The target is a cupin domain-containing protein from Microbispora rosea, possibly a single domain of it.

Target sequence: MALDVAACADIIHAVGVWQHGPGVSTDTEADEVFVVLRGSATIEVENGPVLDVGPGDVVLMPGGARTVWTVHETLRKVYAVRP

Starting antibody Fv, numbered sequentially along each chain: VH: DVQLQESGPSLVKPSQTLSLTCSVTGDPRSVRILSWIRKFPGNRLEYMGFVASGGTAYYNPSLKSRISITRDTSKNQYYLDLNSVTTEDTATYYCANGVGRYWGQGTLVTVSA VL: DIVLTQSPATLSVTPGNSVSLSCRASQSINIALHWYQQKSHESPRLLIKYASTRFSGIPSRFSGSGSGTDFTLSINSVETEDFGMYFCQQFADSIKTFGGGTKLEIK

The predicted pose of the binder on its target:
Amino acid sequence: MALDVAACADIIHAVGVWQHGPGVSTDTEADEVFVVLRGSATIEVENGPVLDVGPGDVVLMPGGARTVWTVHETLRKVYAVRP
Amino acid sequence: DVQLQESGPSLVKPSQTLSLTCSVTGDPRSVRILSWIRKFPGNRLEYMGFVASGGTAYYNPSLKSRISITRDTSKNQYYLDLNSVTTEDTATYYCANGVGRYWGQGTLVTVSA
Amino acid sequence: DIVLTQSPATLSVTPGNSVSLSCRASQSINIALHWYQQKSHESPRLLIKYASTRFSGIPSRFSGSGSGTDFTLSINSVETEDFGMYFCQQFADSIKTFGGGTKLEIK
């Protein structure tokens, strides 16, 4: 069974690559899944967990979550956002 | 709950290598970035360096030629080696997670002839 | 590297009075600053994260403010258990640094 472009659009709004150098970034997250390709960070989710992430990690982020990212080592991730 | 504990010798002779271990109890995924910090007599803190989630280490430039931070993920242990110590390296040594939420109790290392 | 300058070096206060401690960064670090307390013979204790967010369990008399280069830790109505060292720490770079500390002591 082949998945067509229209069926993917119902599940995935956007895909992309994100990169951030060392430092602090605050965000309100989209409803997304991402895979860390390179780097390391600590993600603090408001009223939620504190996660150390690195290469190969898969993270599910609920839409609207407020986060603080401490990027320790330039991090690159591939992400997919739900509509 | 995550706990960190430093271990190693309390006395090291000048010119030798100071070797310490930080043992992490708890979920390995909750501590994957580990820092070493030391407090000198006189209450000054120095950030020594960290090992990142992927295993790469970053060091304070003042220590770069003498310091090594490594880990053994199978044992949930992190290691500090500081080469060619002098009496100026006498300090209380701490390990802490990357954002400084969890700290070990500290271990005093005296460098003395 | 990023230098943090804390002032004053020593602050003498009578319990019940309020104080402010300063930390200044040599370049903008946004909100990448933590405040720690360290009492004698204890490990550092995280008080304020990300410049202004009180860490869990920290009394409300502690508050932090500032962003960029100028940061302040405020302690309203200092209590006897508050005496000790206070450090700011930046993490805006891979090479992290601490300030020189402020000693809070009884007047």

All structures and effects on binding described here are computed predictions, not measurements.

## Design 1

Heavy-chain R32Q with I33V, both in CDR-H1, is predicted to be strongly deleterious. R32 forms a salt bridge with target D57 and hydrogen bonds with D52, whereas the uncharged glutamine only rests against D52 and V53. The smaller V33 keeps target H72 but loses S40 and D52. Hydrogen bonds from heavy-chain S53 and light-chain S94 also disappear, suggesting a wider loosening. The starting design remains the current lead.

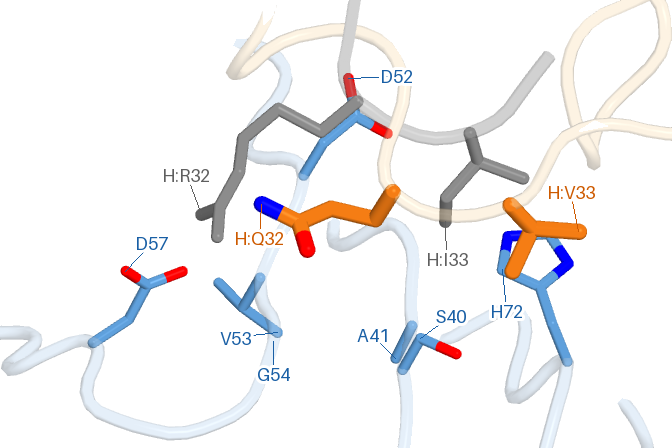
Heavy-chain R32Q and I33V near target S40, D52, D57 and H72, with old side chains gray, new ones orange and target residues blue. Each close-up shows one of several predicted models, with close polar atoms joined by dashes; the description keeps to bonds found in a majority of the models.

## Design 2

Combining heavy-chain Y58W with light-chain N30R and Y50N is predicted to be strongly deleterious. The variant cannot be placed reliably on the target, so its contacts are unknown. In the current lead, Y58 hydrogen-bonds to target E73, while Y50 covers V24 and V68 and bonds to E44. N30 only grazes V24, so losing the tyrosines is the likelier cause.

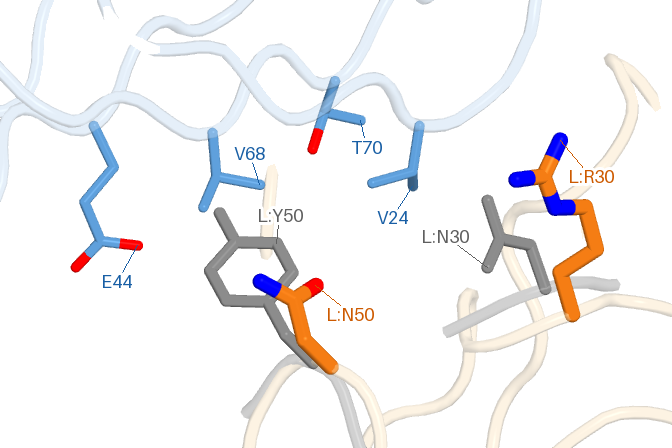
Light-chain Y50N and N30R, overlaid on the earlier pose, near target V24, E44, V68 and T70.

## Design 3

For heavy-chain V31I and F50G, the prediction is again strongly deleterious. No dependable binding mode emerges. V31 has little contact with the target, but F50 in CDR-H2 lies against target H72. Glycine removes that ring entirely and probably leaves a cavity.

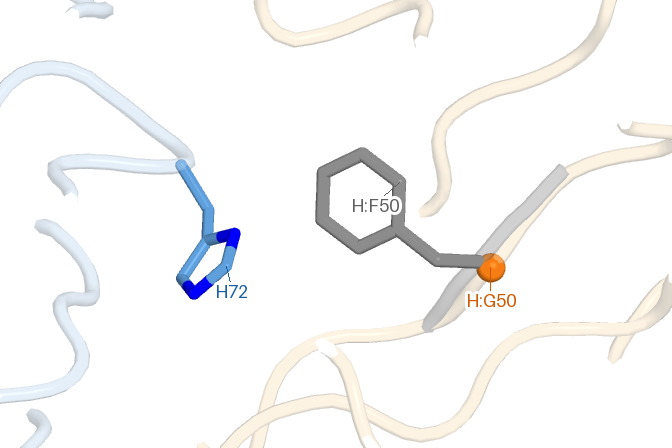
Heavy-chain F50G, overlaid on the earlier pose, beside target H72.

## Design 4

Heavy-chain G54W plus light-chain A32T is predicted to be deleterious. Tryptophan spreads over target S40 and D52 through P55, where glycine only brushed P55, and T32 touches V24 as alanine did. However, heavy-chain S53 loses its hydrogen bond to the target V53 backbone, and heavy-chain Y58 leaves E73, which heavy-chain F50 now touches. The added bulk seems to displace useful polar contacts in CDR-H2.

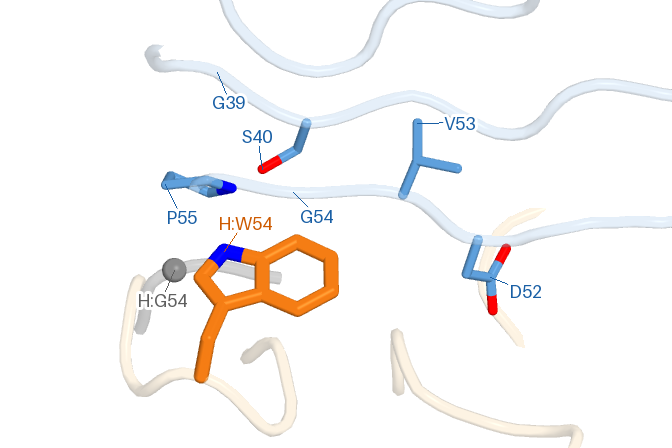
Heavy-chain G54W against target S40, D52, V53, G54 and P55.

## Design 5

The pairing of heavy-chain V99I and light-chain S94Y is predicted to be beneficial. In CDR-H3, the longer isoleucine extends from target T42 to E44 and T70, along the strand surface. In CDR-L3, tyrosine gives up serine's hydrogen bond to the H72 backbone, but lies against P22 and E73 and bonds to both the backbone and side chain of T74. Heavy-chain I33 also picks up target A41. Either mutation could supply the gain, and both carry forward in the current lead.

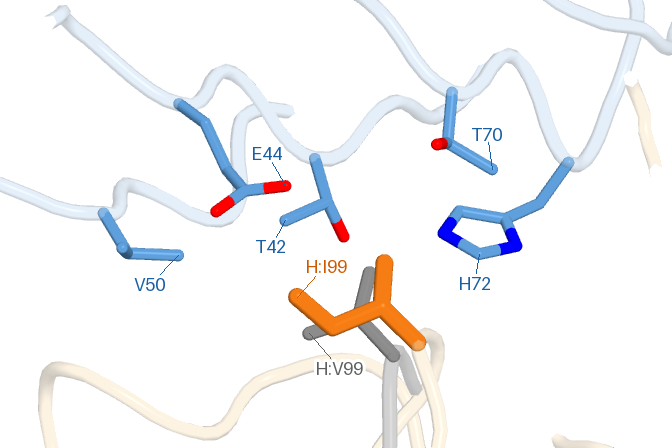
Heavy-chain V99I among target T42, E44 and T70.

## Design 6

Heavy-chain I99V with light-chain D93G and Y94S is predicted to be deleterious. The two reversions shrink the interface: V99 touches only target T42, and S94 returns to the H72 backbone. Light-chain position 93 stays marginal, and a new backbone bond between light-chain A92 and target G23 apparently does not compensate.

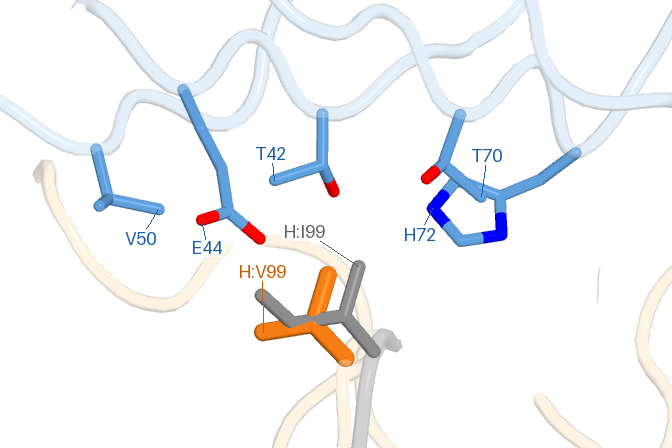
Heavy-chain I99V near target T42, E44 and T70.

## Design 7

Together, heavy-chain I33P and light-chain Y94W are predicted to be strongly deleterious. The complex has no well-defined arrangement. Proline lacks a backbone NH and constrains the loop, which could break the backbone bond from I33 to target D52. Tryptophan, meanwhile, lacks the hydroxyl that Y94 offers target T74.

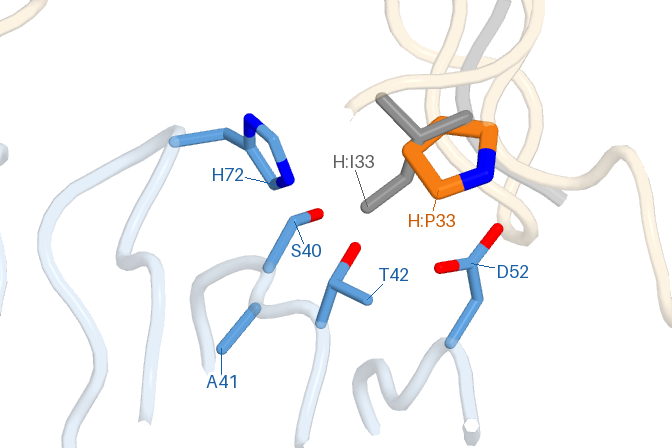
Heavy-chain I33P, overlaid on the earlier pose, near target S40, A41, D52 and H72.

## Design 8

Heavy-chain I33V and Y58F are predicted to be deleterious as a pair. Valine retains target D52 and H72 but no longer reaches S40 or A41. Phenylalanine still sits against E73 but cannot hydrogen-bond to it. Although heavy-chain S53 gains a bond to target S40, the missing carbon and hydroxyl appear to matter more.

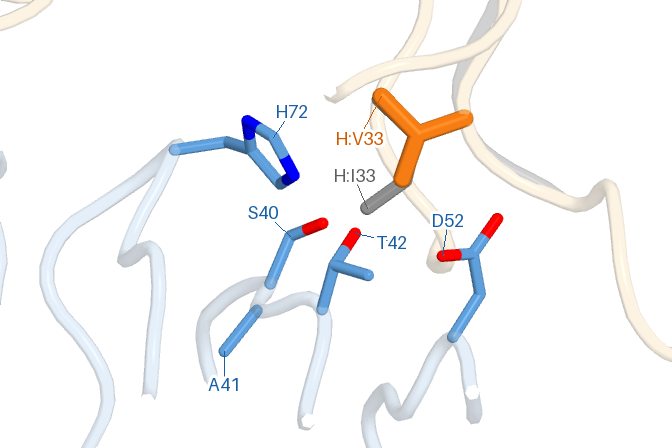
Heavy-chain I33V near target S40, A41, D52 and H72.

## Design 9

A strongly deleterious effect is predicted for heavy-chain R32S with light-chain Y94F. The placement is too uncertain to yield new contacts. Serine cannot replace arginine's salt bridge to target D57, and phenylalanine has no hydroxyl for T74, so the design probably loses polar anchors on both chains.

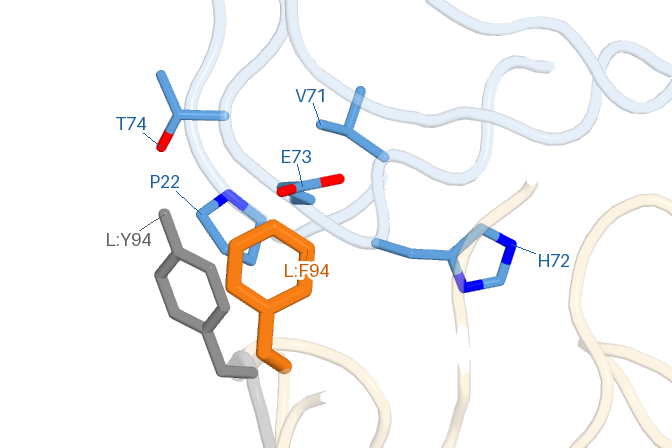
Light-chain Y94F, overlaid on the earlier pose, near target P22, E73 and T74.

## Design 10

Heavy-chain G54F and I99V, combined with light-chain Y94R, are predicted to be strongly deleterious. F54 adds only packing on target P55, V99 loses E44, and heavy-chain I33 slips off S40 and A41. R94 merely skims P22 and H72, without tyrosine's packing or bonds to T74, which may be the largest cost.

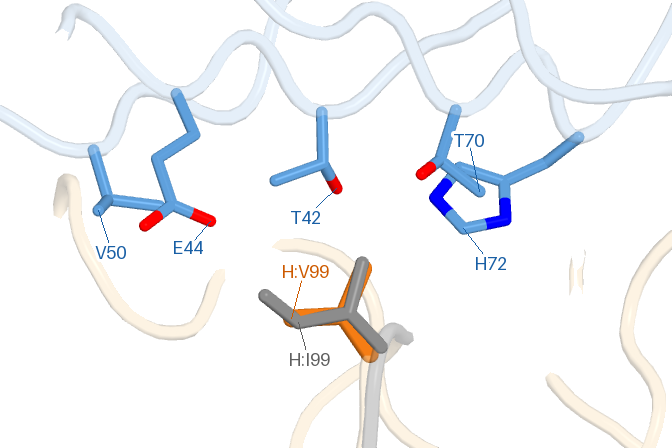
Heavy-chain I99V beside target T42, E44 and T70.

## Design 11

Introducing heavy-chain G98L and I99W is predicted to be strongly deleterious. Leucine gains packing on target H72, while tryptophan keeps T42 but trades E44 and T70 for V50. Heavy-chain I33 loses S40 and A41, and light-chain Y50 loses its bond to E44. The enlarged CDR-H3 probably crowds the strands and shifts neighboring contacts.

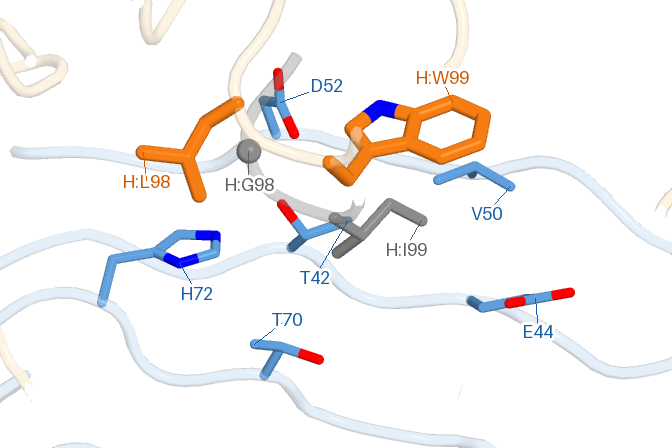
Heavy-chain G98L and I99W near target T42, E44, V50, T70 and H72.

## Design 12

Heavy-chain S53Y with light-chain A92D is predicted to be beneficial. Tyrosine keeps the backbone bond to target S40 and replaces serine's bond to V53 with broad packing over S40, D52 through P55, and D57. It also hydrogen-bonds to D57, while heavy-chain R32 loses its salt bridge there and its bond to the D52 backbone. Light-chain position 92 hardly meets the target before or after, making Y53 the likelier contributor. Both mutations enter the current lead.

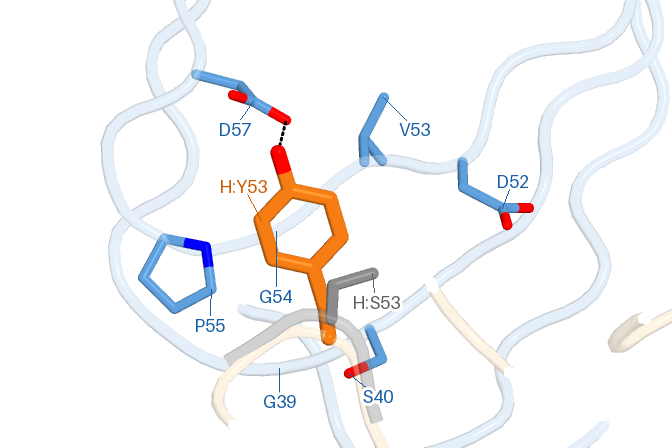
Heavy-chain S53Y against target S40, D52, V53, G54, P55 and D57.

## Design 13

The prediction for heavy-chain A52S, T56S and R101Y is beneficial. S52 adds a hydroxyl that bonds to target E73, while position 56 stays peripheral. R101 scarcely reached target V50, but tyrosine rests on V50 and E44 and hydrogen-bonds to E44, suiting a patch that is part hydrophobic and part acidic. Light-chain Y50 gives up its own E44 bond, and heavy-chain Y53 its packing on S40. The contributions cannot be separated, and all three mutations join the current lead.

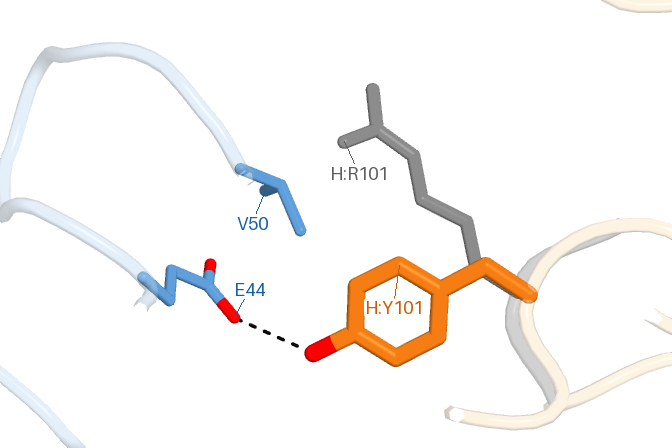
Heavy-chain R101Y beside target E44 and V50.

## Design 14

Heavy-chain Y53T plus light-chain D92Y is predicted to be deleterious. Threonine hydrogen-bonds to target S40 and the V53 backbone but falls short of P55 and D57. Heavy-chain R32 regains its D57 salt bridge, and Y92 forms a backbone bond with target G23. These gains may be worth less than the coverage of the Y53 ring, although D92Y could carry its own cost.

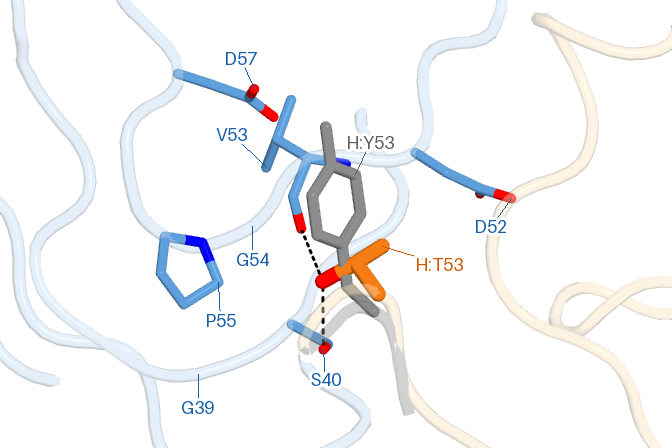
Heavy-chain Y53T near target S40, V53, P55 and D57.

## Design 15

Light-chain D92Y with Y94S is predicted to be deleterious. Y92 again bonds to the target G23 backbone, and heavy-chain R29 gains a backbone bond to D52. Serine, however, exchanges tyrosine's contacts with P22, E73 and T74 for a bond to the H72 backbone. Losing Y94 is a plausible cause, though it is never tested alone.

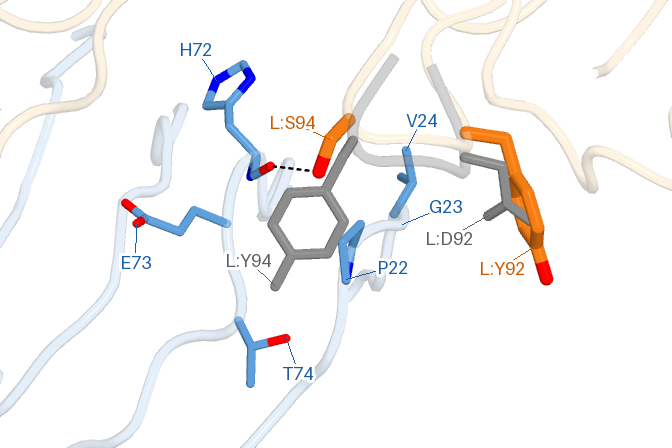
Light-chain Y94S and D92Y near target P22, G23, H72, E73 and T74.

## What the predictions favor

Design 13 is the best overall, with a confidently modelled interface and much better predicted binding than the start. It carries heavy-chain A52S, S53Y, T56S, V99I and R101Y, and light-chain A92D and S94Y.

Final sequence: VH: DVQLQESGPSLVKPSQTLSLTCSVTGDPRSVRILSWIRKFPGNRLEYMGFVSYGGSAYYNPSLKSRISITRDTSKNQYYLDLNSVTTEDTATYYCANGIGYYWGQGTLVTVSA VL: DIVLTQSPATLSVTPGNSVSLSCRASQSINIALHWYQQKSHESPRLLIKYASTRFSGIPSRFSGSGSGTDFTLSINSVETEDFGMYFCQQFDDYIKTFGGGTKLEIK

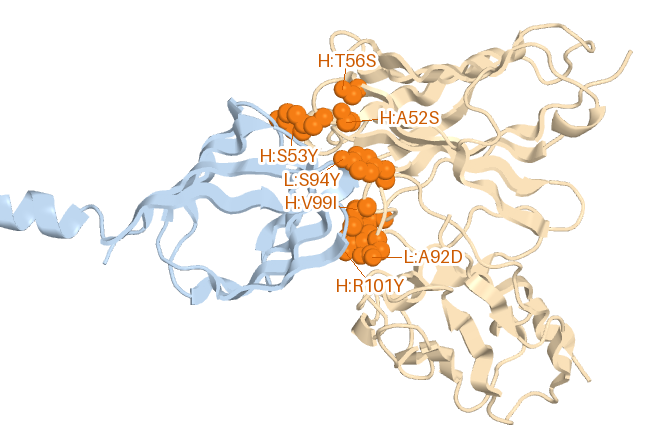
The final complex, with the target pale blue, the binder pale orange and side chains that differ from the start as orange spheres.

The predictions favor side chains that both pack and hydrogen-bond around the target's acidic residues. Tyrosine does this at heavy-chain 53 (target D57), 58 (E73) and 101 (E44), and at light-chain 94 (E73 and T74). Heavy-chain S52 supports the E73 contact, light-chain K49 pairs with E44, and heavy-chain R32 holds D52.

The strand surface favors closely fitting nonpolar groups: heavy-chain I33 and F50 against target H72, heavy-chain I99 against T42 and T70, and light-chain I31, Y50 and F91 around V24.

Because mutations come in groups, these preferences are inferences. The predictions argue against replacing the interface tyrosines, shortening heavy-chain R32, I33 or F50, placing proline at heavy-chain 33, or adding large side chains at heavy-chain 54, 98 and 99.